Antibody Fv designs against an HTH bat-type domain-containing protein from Nitrososphaerota

An aspartate in a target loop was the most distinctive residue of this site, surrounded in the starting model by polar and basic side chains from both antibody chains.

Target sequence: MVTEKDESTLLLTFLHNMGYVDEERAVEVGELSAALDLDTERVEEILRRLESDGYVARTRQRGGMVSFYLTGKGVIRVCSIYT

Starting Fv: VH: QVQLQESGGGLVQPRGSLKLSCAASGFTLSGSLLNWVRQAPGKGLEWVARIVYADGVYATYYADSVRDRFTISRDDSQSMLYLQMNNLKTEDTGIYYCVRRVSLWDPNYWGQGTTLTVSS VL: DIQLTQSPSSLAVSAGEKVTMNCKSSQNSPLFILLNILLAWYRQKPGQSPKLLIYWASNRLSGVPDRFTGSGSGTDFTLTISSVQAEDLAVYYCKQYLFPTTFGGGTKLEIK

A model of the two together, with the target as the first chain:
Amino acid sequence: MVTEKDESTLLLTFLHNMGYVDEERAVEVGELSAALDLDTERVEEILRRLESDGYVARTRQRGGMVSFYLTGKGVIRVCSIYT
Amino acid sequence: QVQLQESGGGLVQPRGSLKLSCAASGFTLSGSLLNWVRQAPGKGLEWVARIVYADGVYATYYADSVRDRFTISRDDSQSMLYLQMNNLKTEDTGIYYCVRRVSLWDPNYWGQGTTLTVSS
Amino acid sequence: DIQLTQSPSSLAVSAGEKVTMNCKSSQNSPLFILLNILLAWYRQKPGQSPKLLIYWASNRLSGVPDRFTGSGSGTDFTLTISSVQAEDLAVYYCKQYLFPTTFGGGTKLEIK
Repeated sequence: MVTEKDESTLLLTFLHNMGYVDEERAVEVGELSAALDLDTERVEEILRRLESDGYVARTRQRGGMVSFYLTGKGVIRVCSIYT
Repeated sequence: QVQLQESGGGLVQPRGSLKLSCAASGFTLSGSLLNWVRQAPGKGLEWVARIVYADGVYATYYADSVRDRFTISRDDSQSMLYLQMNNLKTEDTGIYYCVRRVSLWDPNYWGQGTTLTVSS
Repeated sequence: DIQLTQSPSSLAVSAGEKVTMNCKSSQNSPLFILLNILLAWYRQKPGQSPKLLIYWASNRLSGVPDRFTGSGSGTDFTLTISSVQAEDLAVYYCKQYLFPTTFGGGTKLEIK
């Protein structure tokens, strides 16, 4: 059972360390894909899981693409992994 | 079975042009991130270019050494990745690989490489 | 851009000996946690394309023998082969995934 996600931890840590931590500081899926060298479909899959768990939230700027940022719960999660 | 096959390498004079192709099979190109990586004779690996498709937009990225001279593109309907190389220099000589990464713990998929030689 | 410096550039050992090679990142910032996650090791045997061995600095890809061990944190990473075999003749590269992706210069391993 290859479940819990090394990739989820990577994505959470990346969002935290790059400062994508509120609606004004959100990042598009394509930019995440390019930055992490991961397929867009894979990034979207991980983000949906993290959103379902309350660690990330989505936003859309006027006419823009869907973007994601780390919630307060997500910040706590990253800190617990680091600690 | 995921397979990547490069073609189009050859001998070109400095300042010449050449277009490399990479045929992909065993996966859908849409939603994939694709790279070109090169290796000069007897030297290490150098990332060259990356293309990603998300939300109807292609985003392309280049190493500084090739920016403004190389253009990465793809044709998802034909499952092809391309690298247009213009104003070639002798330092562009090497083996060019197309590379796909699915996830951090899956094997990266590399083609067999195609050789470019830029020589007077 | 993050530069990766590998050492030594080459070495030769007898079969059965232990080998350690190093990869040092130029990044000194808080991003070192990401480097633990984003650092990989590849093996390129003569005449072949590179193959992934280790991801996340220390996780072996399925099918990689347990004589290969990745370790390190922050800016300093190592690949260790506990008992070198003839088939380990290759050039070994470290790679980091933060854009732009960069590779180390490689360590060539020869078997006497």

HC and LC mark the antibody's heavy and light chains, each numbered sequentially, and residues without either label belong to the target. All structures and outcomes here were computed, and none was confirmed by experiment.

The aspartate, Asp37, formed salt bridges with HC Arg50, HC Arg101 and LC Lys95 and a hydrogen bond with HC Asn35. Nearby, CDR-L1 covered a helical face bearing Leu10, Thr13 and Phe14.

Design 1. HC Ser32Ile, HC Ser103Glu and LC Tyr97His changed residues that only grazed the target, at Asp39, at Glu7 and Leu38, and at Ala35 to Asp37, respectively. The set was predicted to be harmless but no better, and the start was retained. The binder's placement was too uncertain to read new contacts.

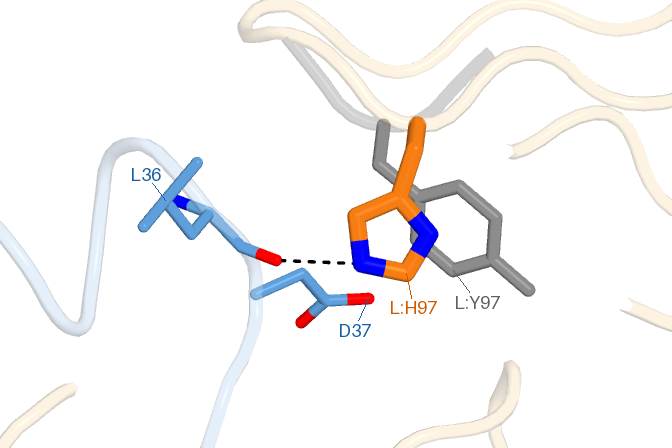
LC Tyr97His beside target Leu36 and Asp37, with the old side chain gray, the new one orange and target residues blue. Throughout, dashed lines are the polar contacts of just the one model drawn; a bond that most other predictions lack is treated as absent in the text.

Design 2. HC Arg101Thr replaced a CDR-H3 salt bridge partner of Asp37. With it came HC Gly56Gln, which had no stable contact, and LC Pro30Gln, which brushed Asn17. Predicted affinity rose, and all three mutations were carried forward. HC Thr101 hydrogen-bonded to Asp37 and lay against it, while its backbone and that of HC Val102 bonded to the Asp39 backbone. Neither glutamine added a contact. A compact side chain with a hydroxyl may have let the loop settle closer, though the threonine was not tested alone.

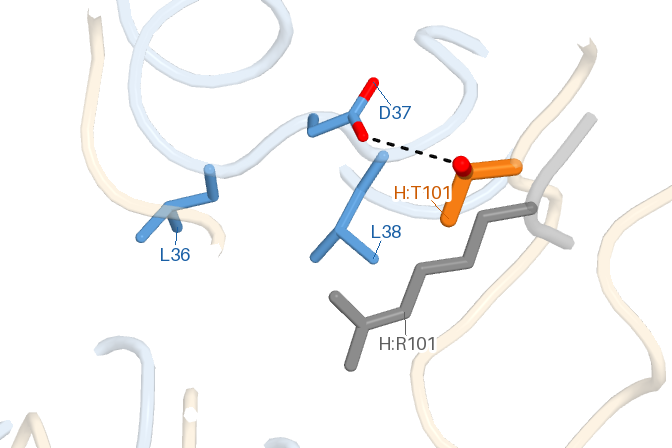
HC Arg101Thr with target Leu36, Asp37 and Leu38.

Design 3. HC Gly31Ser altered a CDR-H1 residue whose backbone bonded to those of Thr40 and Glu41. HC Val52Leu and LC Ile37Met changed side chains resting on Gly30 and Leu10, respectively. The design ranked far lower than the best design so far and gave no reliable pose. A side chain at HC 31 might have crowded the backbone pairing, but any of the three could have been responsible.

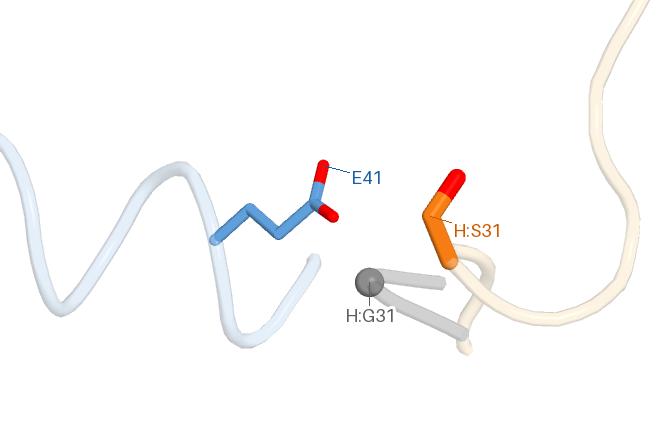
HC Gly31Ser next to target Glu41.

Design 4. HC Gly31Ser returned at the Thr40 and Glu41 backbone pairing, now with HC Asn108Gly, which lacked a lasting contact, and LC Asn59Thr, which skimmed Val2. Predicted affinity fell, and the placement was again uncertain. Two declines sharing one mutation suggested, without proving, that the close approach needed glycine.

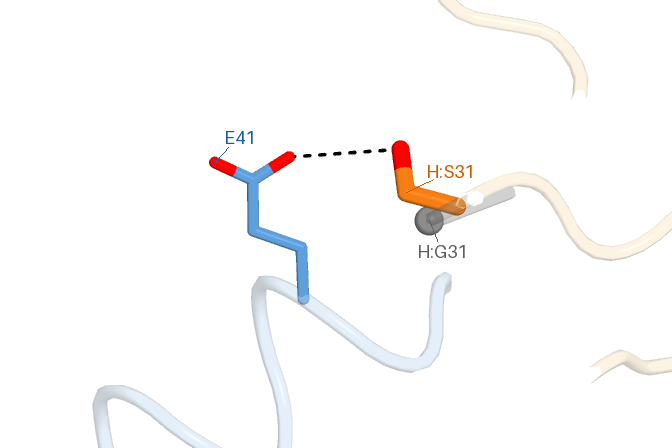
HC Gly31Ser in this design, with target Glu41.

Design 5. HC Arg50Tyr removed a CDR-H2 arginine that paired with Asp37 and bonded to the Ala34 backbone. LC Asn59Phe changed a marginal neighbor of Val2, and LC Tyr97Arg a ring now lying against Asp37. The modelled interaction became much weaker, with no dependable pose. Tyrosine cannot form the salt bridge, a plausible cause that the accompanying mutations left unconfirmed.

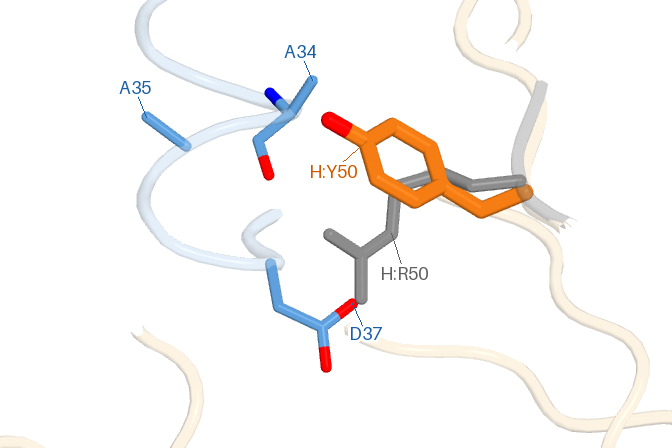
HC Arg50Tyr laid onto the earlier design's pose, with target Ala34, Ala35 and Asp37.

Design 6. HC Thr101Val exchanged the hydroxyl bonded to Asp37 for a methyl group. LC Leu38Ile and LC Leu98Arg altered leucines touching Leu10 and Phe14, respectively. Together they were predicted to be very harmful, and the binder could not be placed with confidence. Losing a hydrogen bond to the carboxylate, or putting a charge against Phe14, could each have contributed.

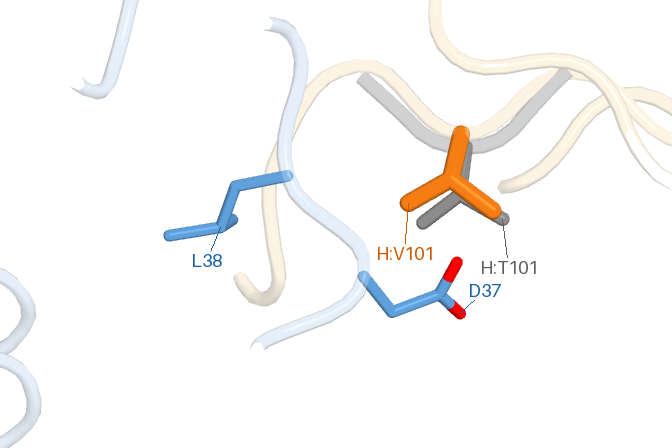
HC Thr101Val with target Asp37 and Leu38.

Design 7. HC Leu33Val shortened a side chain lying on Ser33 and Asp37, whose backbone also bonded to Asp39. In CDR-H3, HC Ser103Pro changed a residue at the fringe of Glu7, Leu38 and Arg42, and HC Leu104Pro one that covered Leu10 and Leu38. Predicted affinity fell sharply, and no trustworthy pose emerged. Consecutive prolines may have distorted the loop, and valine may have left a gap.

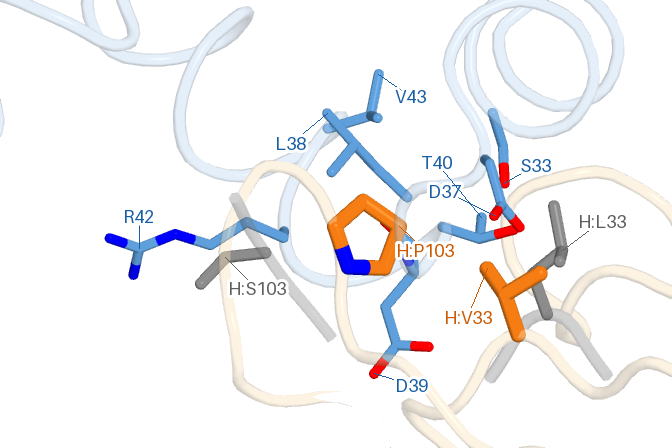
HC Leu33Val and HC Ser103Pro laid onto the earlier design's pose, with target Ser33, Asp37 to Thr40, Arg42 and Val43.

Design 8. HC Thr101Ser trimmed the methyl group from the threonine at Asp37. In CDR-L1, LC Leu31Trp enlarged a residue just reaching Met18, and LC Leu34Thr shrank one seated on Thr13 and Phe14. This design ranked far lower, its placement unresolved. Serine kept a hydroxyl, so lost nonpolar contact or the bulk of tryptophan seemed likelier causes.

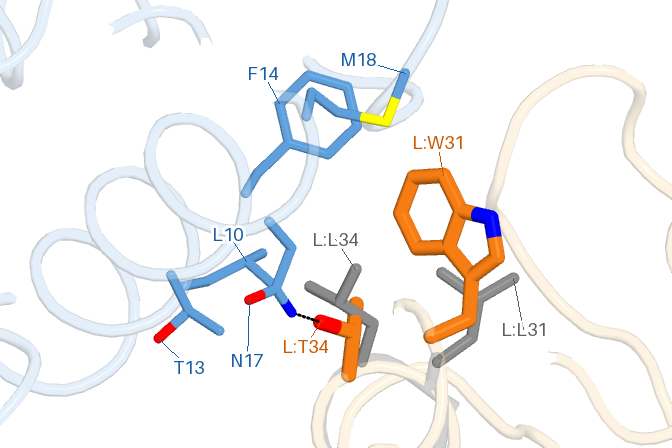
LC Leu34Thr and LC Leu31Trp with target Leu10, Thr13, Phe14, Asn17 and Met18.

Design 9. LC Ile37Met alone replaced the CDR-L1 isoleucine resting on Leu10. The modelled interaction got stronger, making this the best design so far. The methionine kept Leu10 and also reached Thr13 and Tyr82, while HC Leu104 regained a contact with Glu7. A longer, flexible, nonpolar side chain probably followed this surface better than a branched one. The decline in design 3 therefore pointed toward its HC mutations.

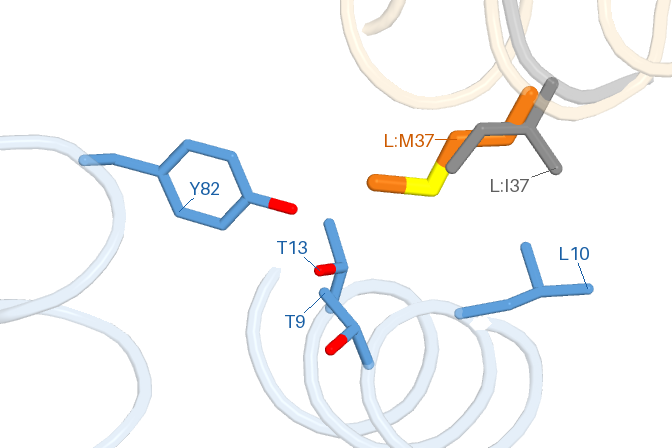
LC Ile37Met with target Thr9, Leu10, Thr13 and Tyr82.

Design 10. HC Asn35Met and LC Lys95Arg changed a hydrogen bond donor and a salt bridge partner of Asp37, while LC Tyr55Phe altered a framework residue at the edge of Val2. Predicted affinity dropped steeply. The arginine kept the salt bridge and the phenylalanine settled on Val2, but the methionine hardly met Asp37. HC Leu33, HC Arg50 and HC Thr101 also lost contacts. Larger side chains and a missing donor may have upset the fit around the aspartate.

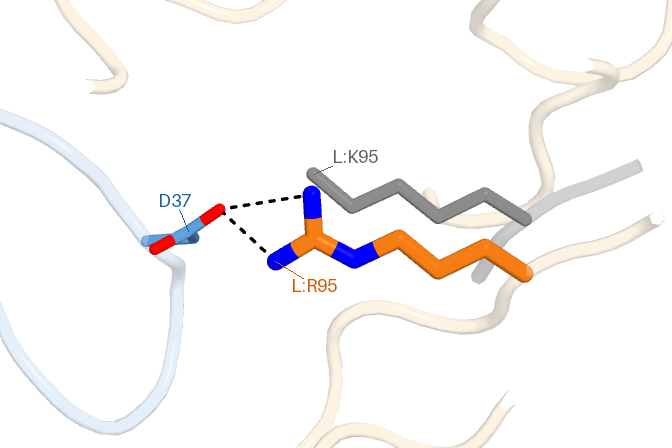
LC Lys95Arg with target Asp37.

Design 11. HC Tyr53Pro, HC Trp105Ser and LC Tyr97Ser removed aromatic rings. The first had lightly touched Thr40, the second had lain across Thr3, Glu7 and Arg42, and the third had rested on Asp37. The design ranked higher, and all three mutations were kept. The proline fitted against Thr40, HC Ser105 made no stable contact, and LC Ser97 only skirted Ala35 to Asp37. Elsewhere in CDR-H2, HC Val52 met Ala34 and HC Gln56 bonded to the Gly30 backbone. Shedding bulk may have let that loop seat better, but no single mutation could be credited.

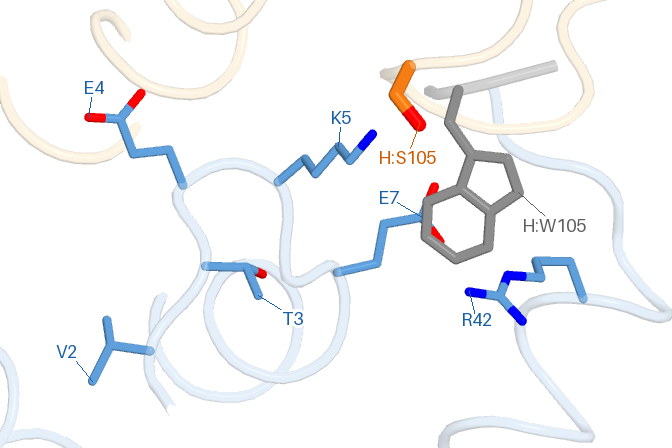
HC Trp105Ser with target Val2 to Lys5, Glu7 and Arg42.

Design 12. HC Tyr58Met replaced a ring lying on Glu31, HC Leu104Met a leucine against Glu7, Leu10 and Leu38, and LC Ser97Ile the serine bordering Ala35 to Asp37. The combination was predicted to be strongly harmful. HC Met58 lost Glu31, and HC Met104 no longer lay against Glu7, though its backbone bond remained. The isoleucine gained contact with Leu36 and Asp37, but HC Gln56 lost its bond to Gly30. A loosened CDR-H2 may have outweighed the added packing.

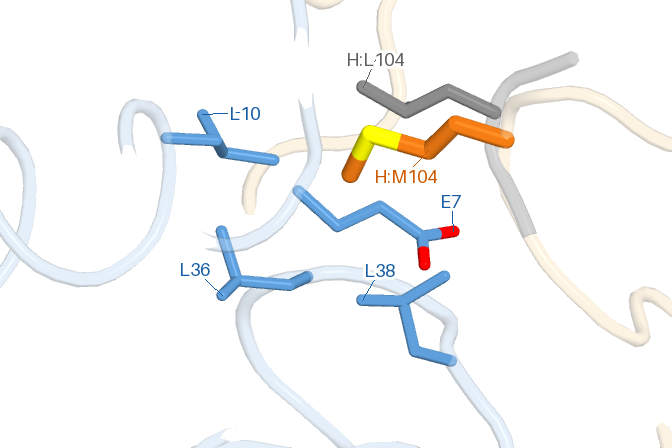
HC Leu104Met with target Glu7, Leu10, Leu36 and Leu38.

Design 13. HC Val52Leu alone lengthened the side chain touching Ala34. Predicted affinity held about level, and the mutation was not adopted. The leucine moved to Gly30. HC Gln56 reached Thr40 and HC Ser103 bonded to Glu7, while contacts with Glu31 and Met65 and the LC Lys95 salt bridge disappeared. Gains and losses apparently balanced. This left HC Gly31Ser the main suspect in design 3, although the background differed.

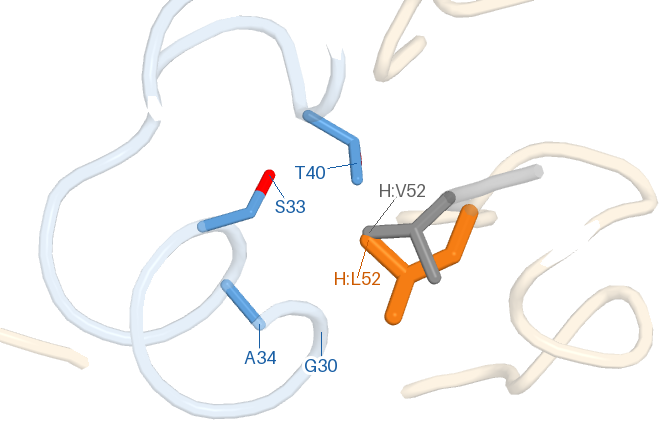
HC Val52Leu with target Gly30, Ser33, Ala34 and Thr40.

Design 14. LC Leu34Asp put a charge where leucine had covered Thr13, Phe14 and Asn17. HC Tyr58Val changed the ring on Glu31, and LC Phe99Ser a residue holding Ala35 through packing and a backbone bond. The modelled interaction weakened greatly. The serine preserved both Ala35 contacts, but the valine lost Glu31 and the aspartate made only a hydrogen bond to Asn17. HC Gly31 also lost its backbone pairing. A carboxylate was probably a poor cover for Phe14.

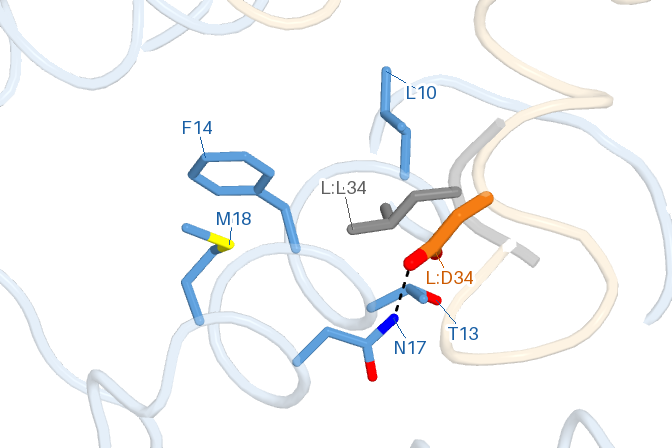
LC Leu34Asp with target Leu10, Thr13, Phe14, Asn17 and Met18.

Design 15. HC Val57Ile enlarged a residue touching Met65, HC Tyr58Lys replaced the ring on Glu31, and LC Leu34Ala cut back the leucine over Thr13, Phe14 and Asn17. Predicted affinity fell. The isoleucine added Glu28, but neither the lysine nor the alanine held a contact, despite the lysine's charge complementing Glu31. Both positions seemed to need their original packing, though neither was changed alone.

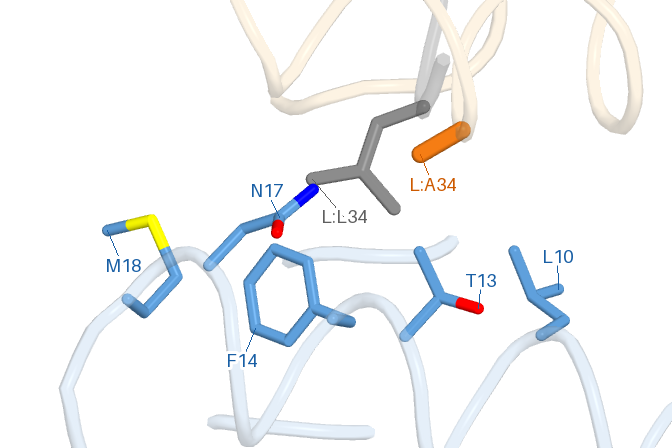
LC Leu34Ala with target Leu10, Thr13, Phe14, Asn17 and Met18.

Design 16. HC Arg100Asn removed the arginine paired with Asp39, HC Val52Pro altered the contact with Ala34, and HC Ser32Gly changed a slight neighbor of Asp39. The design ranked much lower. The asparagine offered Asp39 a neutral hydrogen bond, the glycine stayed marginal, and the proline left Ala34 to graze Gly30 and Thr40. HC Gly31 lost its bond to Glu41. Weaker charge pairing and altered loop backbones were both plausible causes.

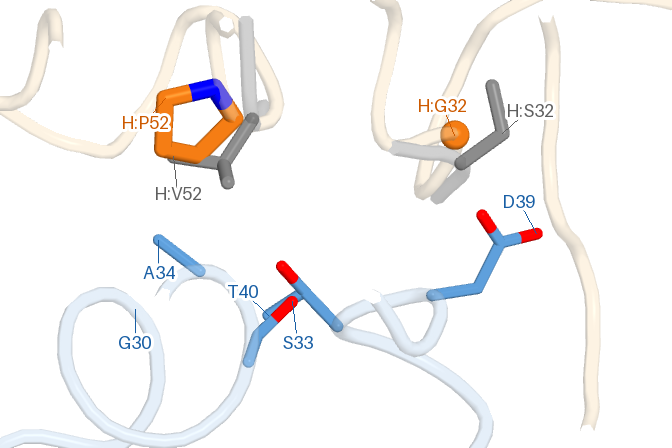
HC Val52Pro and HC Ser32Gly with target Gly30, Ser33, Ala34, Asp39 and Thr40.

Design 17. HC Leu33Phe alone enlarged the residue nestled against Ser33, Asp37 and Leu38, with its backbone bonded to Asp39. Predicted affinity fell heavily, and no credible pose remained. The rigid ring probably did not fit. Together with the valine in design 7, this suggested a space sized for leucine.

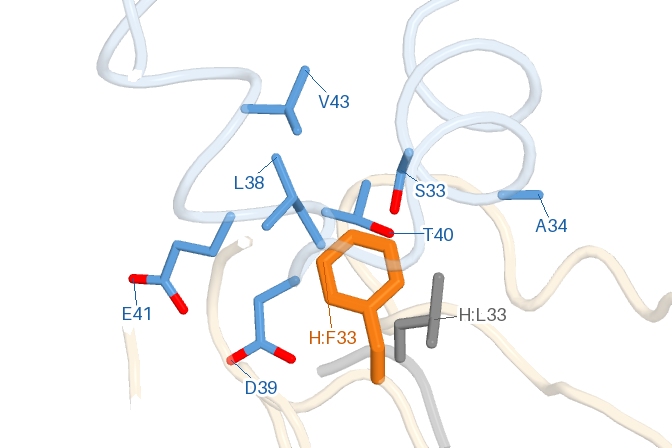
HC Leu33Phe laid onto the earlier design's pose, with target Ser33, Ala34, Leu38 to Glu41 and Val43.

Design 11 was the best overall, ranking far above the start with a moderately confident predicted interface. It carried HC Tyr53Pro, HC Gly56Gln, HC Arg101Thr, HC Trp105Ser, LC Pro30Gln, LC Ile37Met and LC Tyr97Ser.

Final Fv: VH: QVQLQESGGGLVQPRGSLKLSCAASGFTLSGSLLNWVRQAPGKGLEWVARIVPADQVYATYYADSVRDRFTISRDDSQSMLYLQMNNLKTEDTGIYYCVRTVSLSDPNYWGQGTTLTVSS VL: DIQLTQSPSSLAVSAGEKVTMNCKSSQNSQLFILLNMLLAWYRQKPGQSPKLLIYWASNRLSGVPDRFTGSGSGTDFTLTISSVQAEDLAVYYCKQSLFPTTFGGGTKLEIK

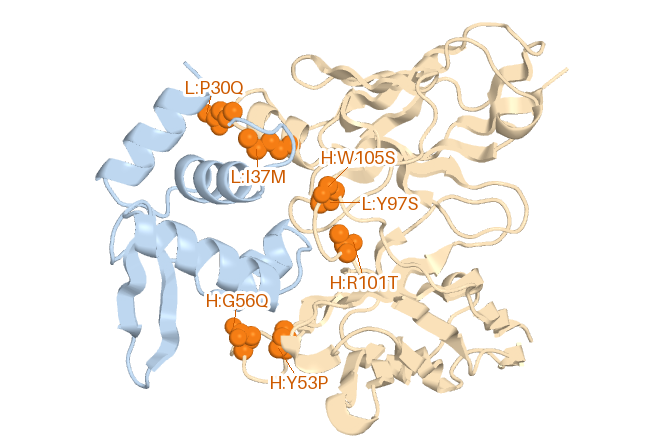
The whole final complex, with the target pale blue, the binder pale orange and side chains that differ from the start as orange spheres.

The predictions favored a close polar fit around the target's acidic loop. Asp37 was held by positive charges at HC Arg50 and LC Lys95 and by compact donors at HC Asn35 and HC Thr101. Asp39 paired with HC Arg100, and HC Gly31 met the backbone of Thr40 and Glu41. On the neighboring helical face and Tyr82, the predictions favored aliphatic side chains, including LC Leu34, LC Met37, LC Leu38, LC Leu98 and HC Leu104. HC Tyr58 covered Glu31 where its replacements did not.

The clearest single-mutation lessons were to use methionine at LC 37 and to avoid phenylalanine in place of HC Leu33. Evidence from combined mutations also argued against adding a side chain at HC 31, stripping donors or charge from around Asp37 and Asp39, placing prolines at HC 103 and 104, and putting small or charged residues over Phe14.